Engineer: The target is an anti-sigma factor antagonist from Streptomycetaceae: MSPYLRTRTIDGCVVAELSGEIDIVAAMEITPPLDALTRAPGPGLVVDLEPVDFIDCSGLSVLCRVRSRVRGNGGQVQFVCSRPPTLKVLRATGLLNAFRPVPSVYEALARIGRP

The starting binder is a nanobody, numbered sequentially along its chain: QVQLQESGGGLVQAGGSLRLSCTTSGFTFSNAFLSWFRQAPGEEREFVGAIMWGDGTKDYADSVKGRFTISRDNAKNTFYLQMNSLKTEDTAVYYCARFVRRSGGDFEQVWGQGTQVTVSS

Predicted structure:
């Protein structure tokens, strides 16, 4: 449906994959399904940013919203990002240390399984 | 030109509270990501928390969640960091920042000059 968000399940955890340019239009489209995924406690959520080409403040707000909602219900969220341009955005906005992204979905899944 | 100025820092006993203010002298919050950061001597600048103007979304660093609250007063062009249950580890220079990135553009960022918060045991 949305070109910006694809979800799948791996080892009982939901992987939300973001793609393309995550601006105000994308943010409006992906917020409702991401809210649904984060409404209640779950086994874990991986947010995969590898297919993201561009992200602005609207996109960052969506990421912060996801993180805040998951943490608010006691769940775990892990971010996946290895691409230098996206990492530079996270570093410039100070979110790198808050998000602590890992380079692969498999590494994110391993972290969610840890107590 | 957007400019930011922090105020409200000072010396406080552990367990106490302070409220920091960040005042802007240019207006355009509608698409801005507004944040608080802190930096202790010899440390890297650390994210404390953020508020997205449009929808009021807030997020906080793990180290301050539940103790710190960000809010905004539109009439005063000011946003705040309410710090409760302060610990000596919260001692730092606190900065506010504004981030904007328009489609096709680079990130634009504005930083305040900082205000010292010292928490004594």
């Amino acid at each position: 449906m949305s070109p910006y968000l694809r979800t799948r399940t791996i080892d009982g955890c939901v992987v939300a994959e973001l793609s393309g340019e995550i601006d105000i239009v994308a943010a409006m489209e992906i917020t409702p399904p991401l809210d649904a995924l984060t409404r209640a406690p779950g086994p874990g959520l991986v947010v995969d940013l590898e297919p993201v080409d561009f992200i602005d403040c609207s996109g960052l707000s969506v990421l912060c919203r996801v993180r805040s909602r998951v943490r608010g219900n006691g769940g775990q969220v892990q971010f996946v990002c290895s691409r230098p341009p996206t990492l530079k955005v996270l570093r410039a906005t100070g979110l790198l240390n808050a998000f602590r992204p890992v380079p692969s979905v498999y590494e994110a899944l391993a972290r969610i399984g840890r107590p | 030109q957007v400019q930011l100025q922090e105020s409200g820092g000072g010396l406080v006993q552990a367990g106490g509270s302070l409220r920091l203010s960040c005042t802007t002298s240019g207006f355009t919050f509608s698409n801005a990501f507004l944040s608080w950061f802190r930096q202790a001597p010899g440390e890297e600048r650390e994210f404390v928390g953020a508020i997205m103007w449009g929808d009021g979304t807030k997020d906080y660093a793990d180290s301050v969640k539940g103790r710190f609250t960000i809010s905004r007063d539109n009439a005063k062009n000011t946003f705040y960091l309410q710090m409760n249950s302060l610990k000596t580890e919260d001692t730092a220079v606190y900065y506010c920042a504004r981030f904007v990135r328009r489609s096709g553009g680079d990130f634009e960022q504005v930083w305040g000059q900082g205000t010292q918060v010292t928490v004594s045991s």

Analyst: All the structures and outcomes here are computed predictions, untested by experiment.

Engineer: Binder K58, in CDR2, only grazes target S68. If we change K to L at position 58, do we lose affinity?

Analyst: Yes, predicted affinity falls sharply. The mutant has no reliable bound arrangement, and such a faint original contact doesn't explain so large a loss.

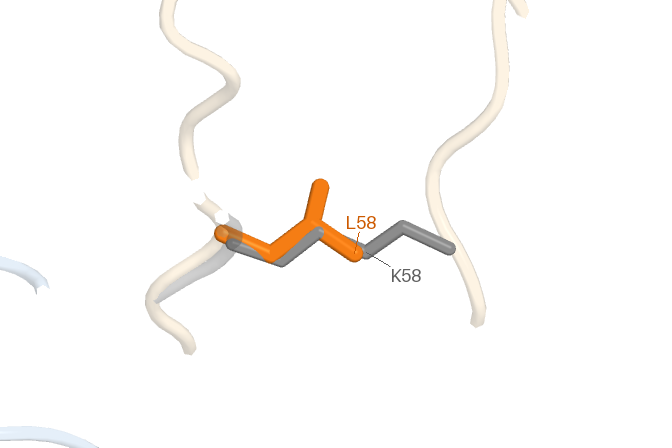
K to L at binder position 58, with the old side chain gray and the new one orange; target residues, blue in close-ups, are too distant to appear here. Throughout, dashed lines are the polar contacts of just the one model drawn; some don't hold up in repeat predictions, and the text doesn't count them.

Engineer: Next door, binder T57 rests against R65 on a target helix. Is the version with T to L at position 57 a better binder than the running best?

Analyst: No, it's predicted to be far poorer, and it can't be placed on the target with confidence. Leucine reaches farther than threonine and branches differently, so it may fit badly against the helix.

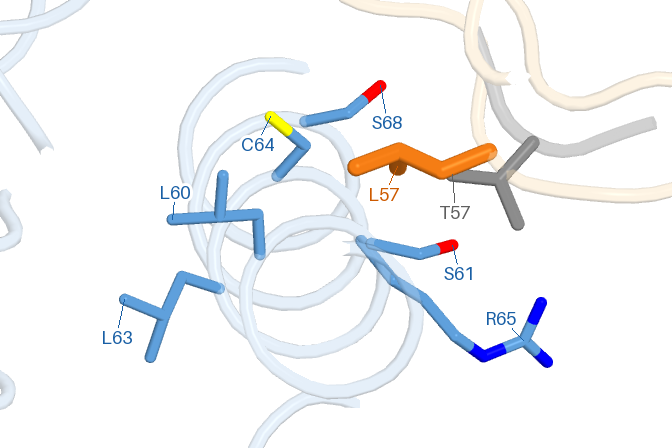
T to L at binder position 57, overlaid on the earlier design's pose, near target S61, C64, R65 and S68.

Engineer: In CDR3, binder V100 brushes target C57. What does V to G at position 100 do to binding strength?

Analyst: Computed binding strength decreases greatly, and no dependable pose emerges. Glycine makes a backbone more flexible, so the valine may matter more for holding the loop's shape than for touching the target.

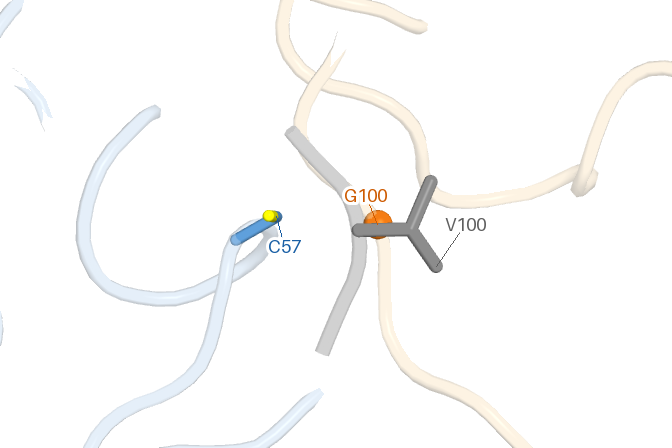
V to G at binder position 100, beside target C57.

Engineer: Binder R101, also in CDR3, lies against target F54 and D56 and hydrogen-bonds to the backbone of I55. If we change R to E at position 101, do we lose affinity?

Analyst: Yes, modelled affinity drops steeply, leaving no trustworthy view of the contacts. A likely cause is repulsion between the new glutamate and the target's negatively charged D56.

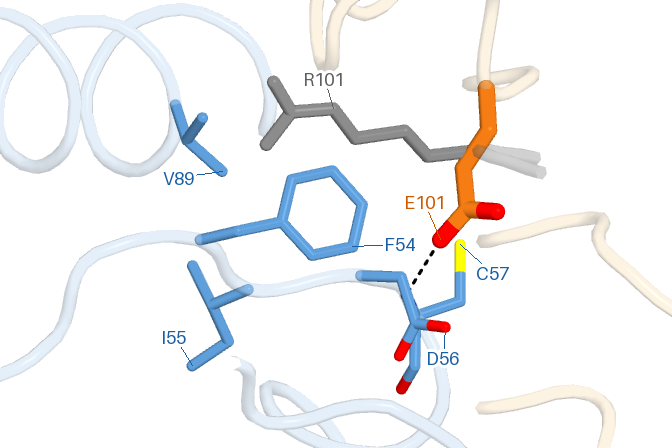
R to E at binder position 101, with target F54, I55, D56 and C57.

Engineer: Binder F33, in CDR1, contacts target C57, C64 and L95, while binder V100 skims C57. Does F to V at position 33, with V to T at position 100, make a better binder?

Analyst: No, the prediction is a poorer binder with an uncertain pose. Valine may cover the hydrophobic patch less fully than the ring, though the effects of the two changes can't be separated.

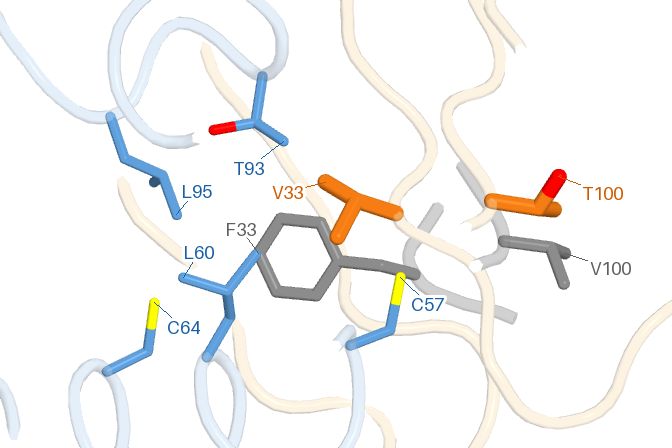
F to V at binder position 33 and V to T at position 100, with target C57, L60, C64, T93 and L95.

Engineer: Binder F107, in CDR3, nestles against target C57, L60, V89 and T93. How does F to H at position 107 affect binding strength?

Analyst: It is predicted to decrease greatly, with no convincing bound structure. Histidine is smaller and more polar than phenylalanine, which probably suits this largely nonpolar surface poorly.

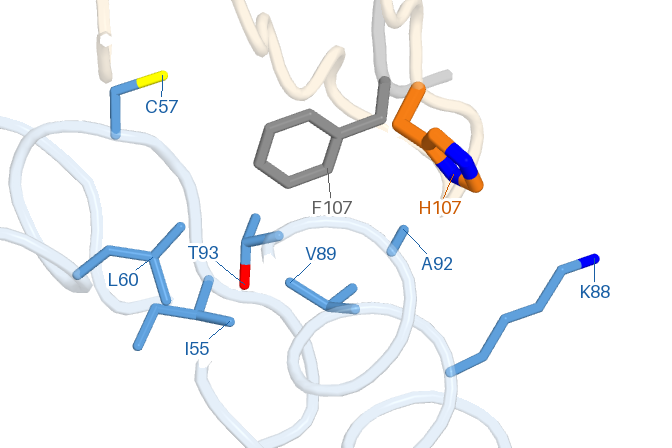
F to H at binder position 107, with target C57, L60, V89 and T93.

Engineer: Back to binder R101, which lies along target F54, I55 and D56. If we change R to I at position 101, do we lose affinity?

Analyst: No, predicted affinity is about the same, so the starting design remains the running best. I101 lacks the backbone hydrogen bond but touches target F54, D56, C57 and L60. Binder F107 trades target V89 and T93 for K88. A positive charge seems dispensable at 101, perhaps because nonpolar contact compensates.

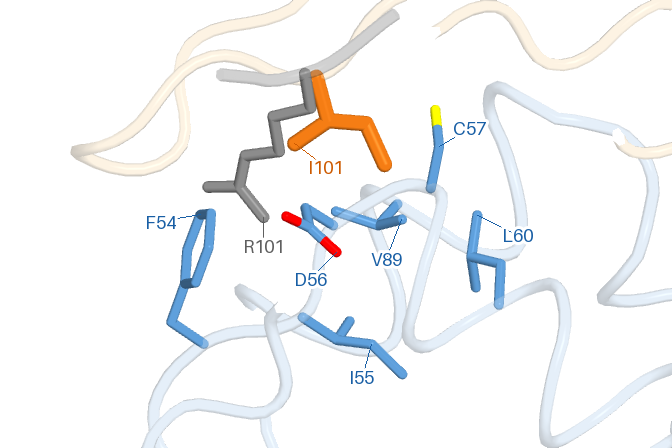
R to I at binder position 101, with target F54, D56, C57 and L60.

Engineer: Take K to T at position 58, where lysine grazes target S68, with R to S at position 101, where arginine meets target F54 through D56. Is that a better binder than the running best?

Analyst: Yes, it's predicted to be better, and both changes carry forward. Binder T58 makes a backbone hydrogen bond to target S68, while binder S101 touches target D56 and hydrogen-bonds to the backbone of C57. These bonds may seat the loops more snugly, but neither change can take the credit alone.

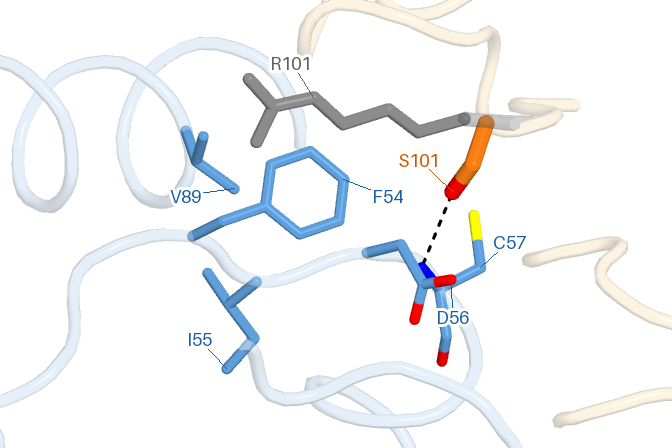
R to S at binder position 101, with target F54, I55, D56 and C57.

Engineer: In CDR2, binder M52 now touches target S61 and C64, and binder T57 touches C64 and R65. What is the impact of M to F at position 52 plus T to V at position 57?

Analyst: Modelled binding strength increases, making this the running best. F52 lies against target C57 and S61, and V57 keeps the threonine's partners. Unlike leucine, valine preserves threonine's shape while replacing its hydroxyl with a methyl, so the pair plausibly adds nonpolar contact without crowding.

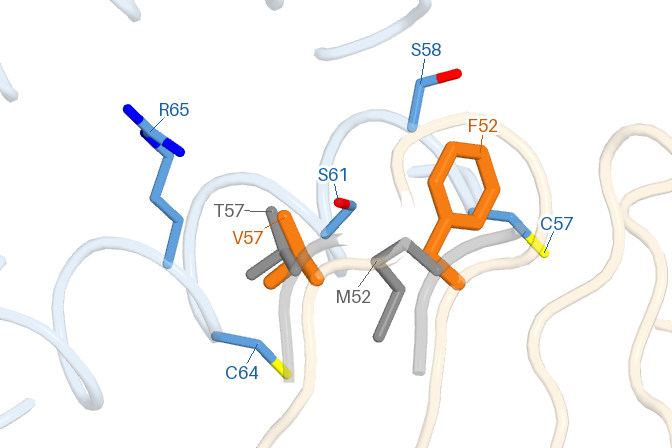
M to F at binder position 52 and T to V at position 57, with target C57, S61, C64 and R65.

Engineer: Binder F33 covers target C57, C64, T93 and L95, and G105 in CDR3 just reaches target F54 and V89. With F to Y at position 33 and G to T at position 105, do we lose affinity?

Analyst: Yes, computed affinity falls a long way. Y33 keeps target T93 and L95 and hydrogen-bonds to the T93 backbone, but leaves both cysteines. T105 meets target P85. Binder Y60 loses its backbone bonds to target R67 and R71, and binder K65 loses R71. Accommodating the larger side chains may shift the binder, costing more than one new bond repays.

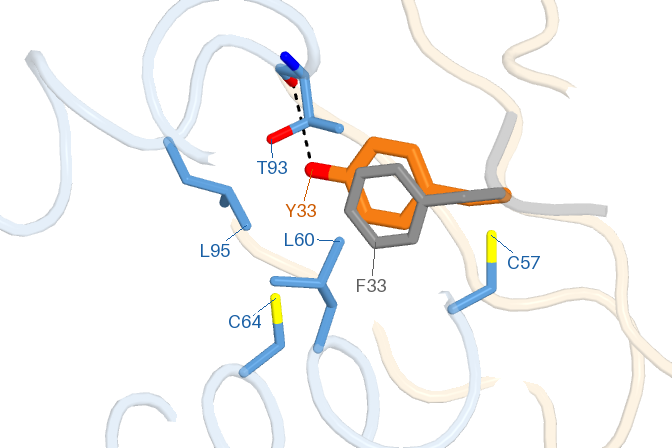
F to Y at binder position 33, with target C57, C64, T93 and L95.

Engineer: Binder D59, in CDR2, sits against target C64 and R67 and forms salt bridges with R67 and R71. Is the version with D to N at position 59 a better binder?

Analyst: No, it's expected to be poorer. N59 hydrogen-bonds to target R67 and the C64 backbone, but the salt bridges are gone, and binder Y60 and K65 both let go of target R71. Asparagine is nearly the size of aspartate, which points to the negative charge as what matters.

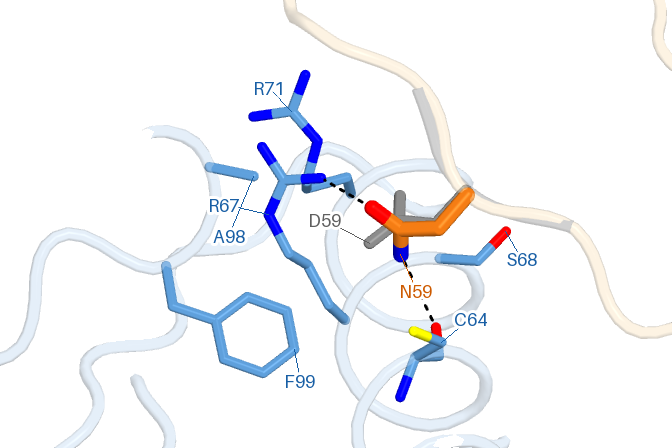
D to N at binder position 59, with target C64, R67, S68 and R71.

Engineer: Binder R102, in CDR3, has no lasting contact with the target. What does R to F at position 102 do to binding strength?

Analyst: Predicted strength is essentially unaffected, so the arginine stays. F102 only brushes target F54. Binder S35 gains a hydrogen bond to the target T93 backbone, and binder F99 picks up target C57 and V89, while binder F107 loses target D56, C57 and L60. The gains and losses may cancel.

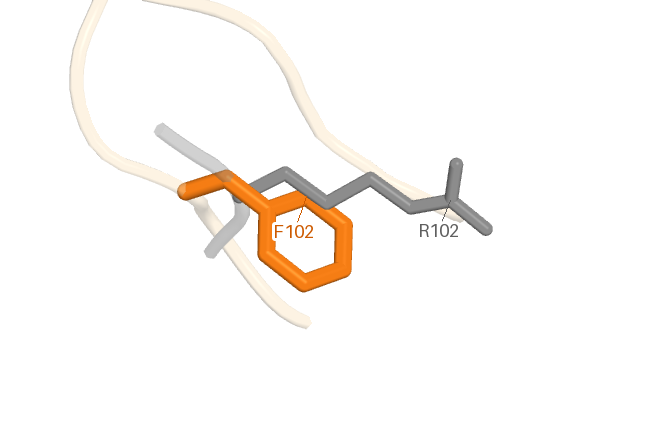
R to F at binder position 102, with no target residue near enough to show.

Engineer: Binder S101 touches target D56 and bonds to the C57 backbone, while G104, in the same binder loop, has no steady partner. With S to Y at position 101 and G to R at position 104, do we lose affinity?

Analyst: No, we gain predicted affinity, and both changes join the running best. Y101 spreads over target F54, I55 and D56 and hydrogen-bonds to the I55 backbone. R104 leans on target F54 and forms a salt bridge with E21. Binder F107 gives up target D56, C57 and L60, while binder S35, F52 and F99 gain target T93, S58 and C57, respectively. The pair probably helps by gripping the target's loops more broadly.

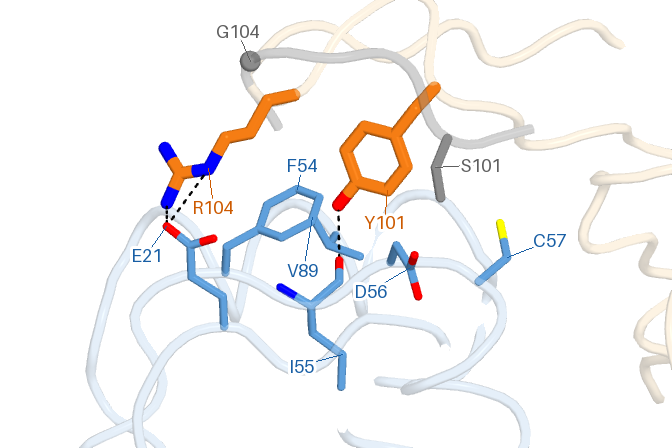
S to Y at binder position 101 and G to R at position 104, with target E21, F54, I55 and D56.

Engineer: Binder V57 contacts target C64 and R65, and binder F107 now rests on target K88, V89 and A92. Does V to H at position 57, with F to Q at position 107, make a better binder?

Analyst: No, it's modelled as much poorer, without a reliable pose. Both changes put polar groups in place of nonpolar ones at positions that already look sensitive, so either or both could be responsible.

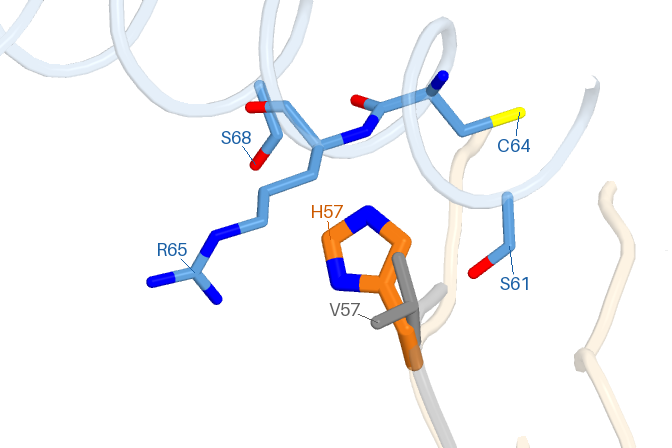
V to H at binder position 57, with target S61, C64, R65 and S68.

Engineer: Binder G105 has no consistent target contact in the running best. How does G to Y at position 105 affect binding strength?

Analyst: Computed binding strength increases, and the change is kept. Y105 has no consistent partner either, so contacts don't explain the gain. Replacing glycine might steady CDR3, though the earlier mutant containing threonine here fares badly, with another change alongside.

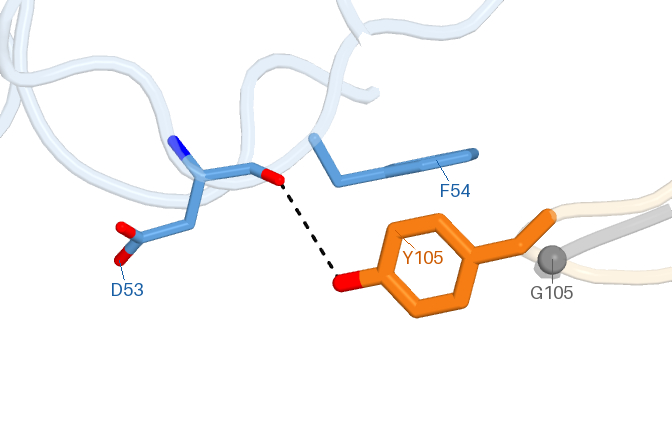
G to Y at binder position 105, with target D53 and F54.

Engineer: Binder F107 still lies on target K88, V89 and A92. If we change F to Y at position 107, do we lose affinity?

Analyst: No, predicted affinity holds about level, and the running best keeps phenylalanine. Y107 retains target K88 and A92 but loses V89. Set beside the histidine and glutamine mutants, this suggests that a six-membered aromatic ring suits the site and an added hydroxyl is tolerated.

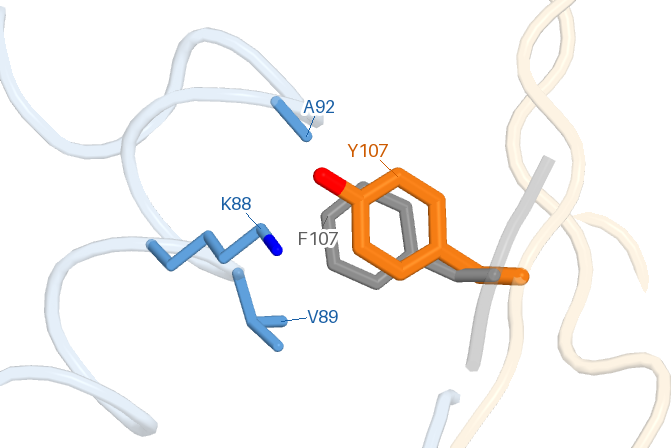
F to Y at binder position 107, with target K88, V89 and A92.

Engineer: Binder F33 now touches target C57, L60, C64, T93 and L95. Is the version with F to M at position 33 a better binder than the running best?

Analyst: Yes, it's predicted to be better and becomes the running best. M33 touches just target T93 and L95. Binder F52 moves from target C57 and S58 onto L60 and C64, and binder Q109 stops packing against target A92. Flexible methionine may leave room for F52 to settle into the hydrophobic patch.

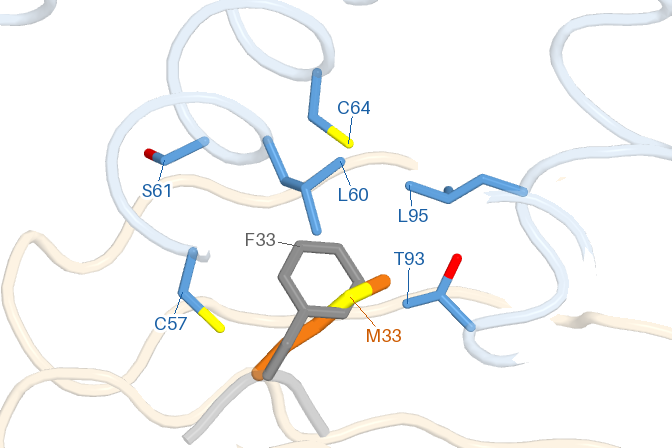
F to M at binder position 33, with target L60, C64, T93 and L95.

Engineer: Binder M33 meets target T93 and L95, and binder D59 touches target C64 and forms a salt bridge with R67. What is the impact of M to V at position 33 plus D to Q at position 59?

Analyst: Modelled binding strength decreases, so neither is kept. V33 touches target C57 and T93 but misses L95. Q59 reaches target L95 and hydrogen-bonds to R67 and the C64 backbone, without a salt bridge. Among other shifts, binder F47 trades target L95 and A98 for N97. Both the lost charge and the shorter side chain at 33 may contribute.

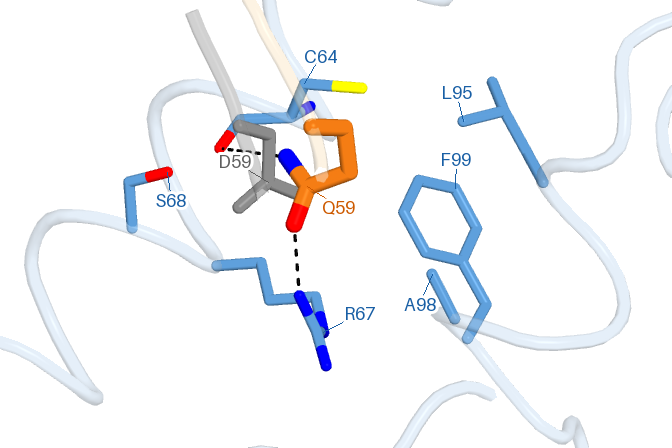
D to Q at binder position 59, with target C64, R67, L95 and A98.

Engineer: Which design is best overall?

Analyst: It is the one carrying M33, F52, V57, T58, Y101, R104 and Y105. It has a confidently modelled interface and is predicted to bind far better than the starting nanobody.

Its sequence is: QVQLQESGGGLVQAGGSLRLSCTTSGFTFSNAMLSWFRQAPGEEREFVGAIFWGDGVTDYADSVKGRFTISRDNAKNTFYLQMNSLKTEDTAVYYCARFVYRSRYDFEQVWGQGTQVTVSS

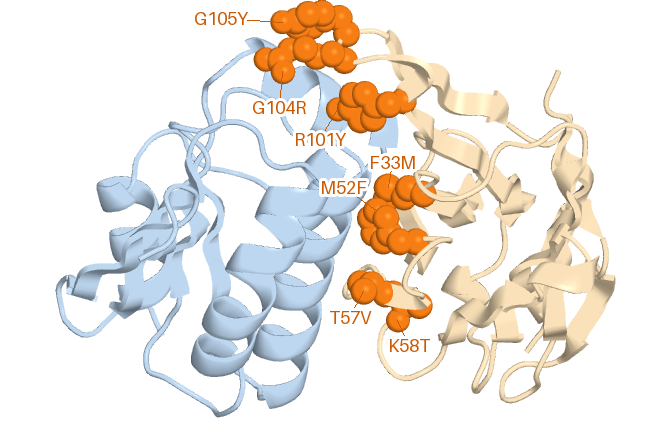
The whole final complex, with the target pale blue, the binder pale orange and the side chains that differ from the start as orange spheres.

Engineer: What does this target want from a binder?

Analyst: The predictions favor nonpolar cover for target L60, C64, T93 and L95, with methionine at binder position 33 and the pairing of an aromatic F52 with a compact V57. Binder framework residues F37 and F47 extend that cover around target G94, though neither is varied. Beside it, target R67, R71 and R100 appear to call for negative charge: binder D59 pairs with R67, and the unchanged D62 with all three.

In CDR3, they favor Y101 together with R104, engaging target F54 through D56 and E21, and phenylalanine or tyrosine at 107 against target K88 and A92. Tyrosine at 105 helps without a steady contact.

On the binder, they argue against glutamate at 101, a neutral amide at 59, histidine at 107, leucine at 57 or 58, and glycine at 100. Valine or tyrosine at 33 is suspect too, though each appears only alongside another change. Positions 58 and 100 suggest that a residue with little target contact is not necessarily safe to replace.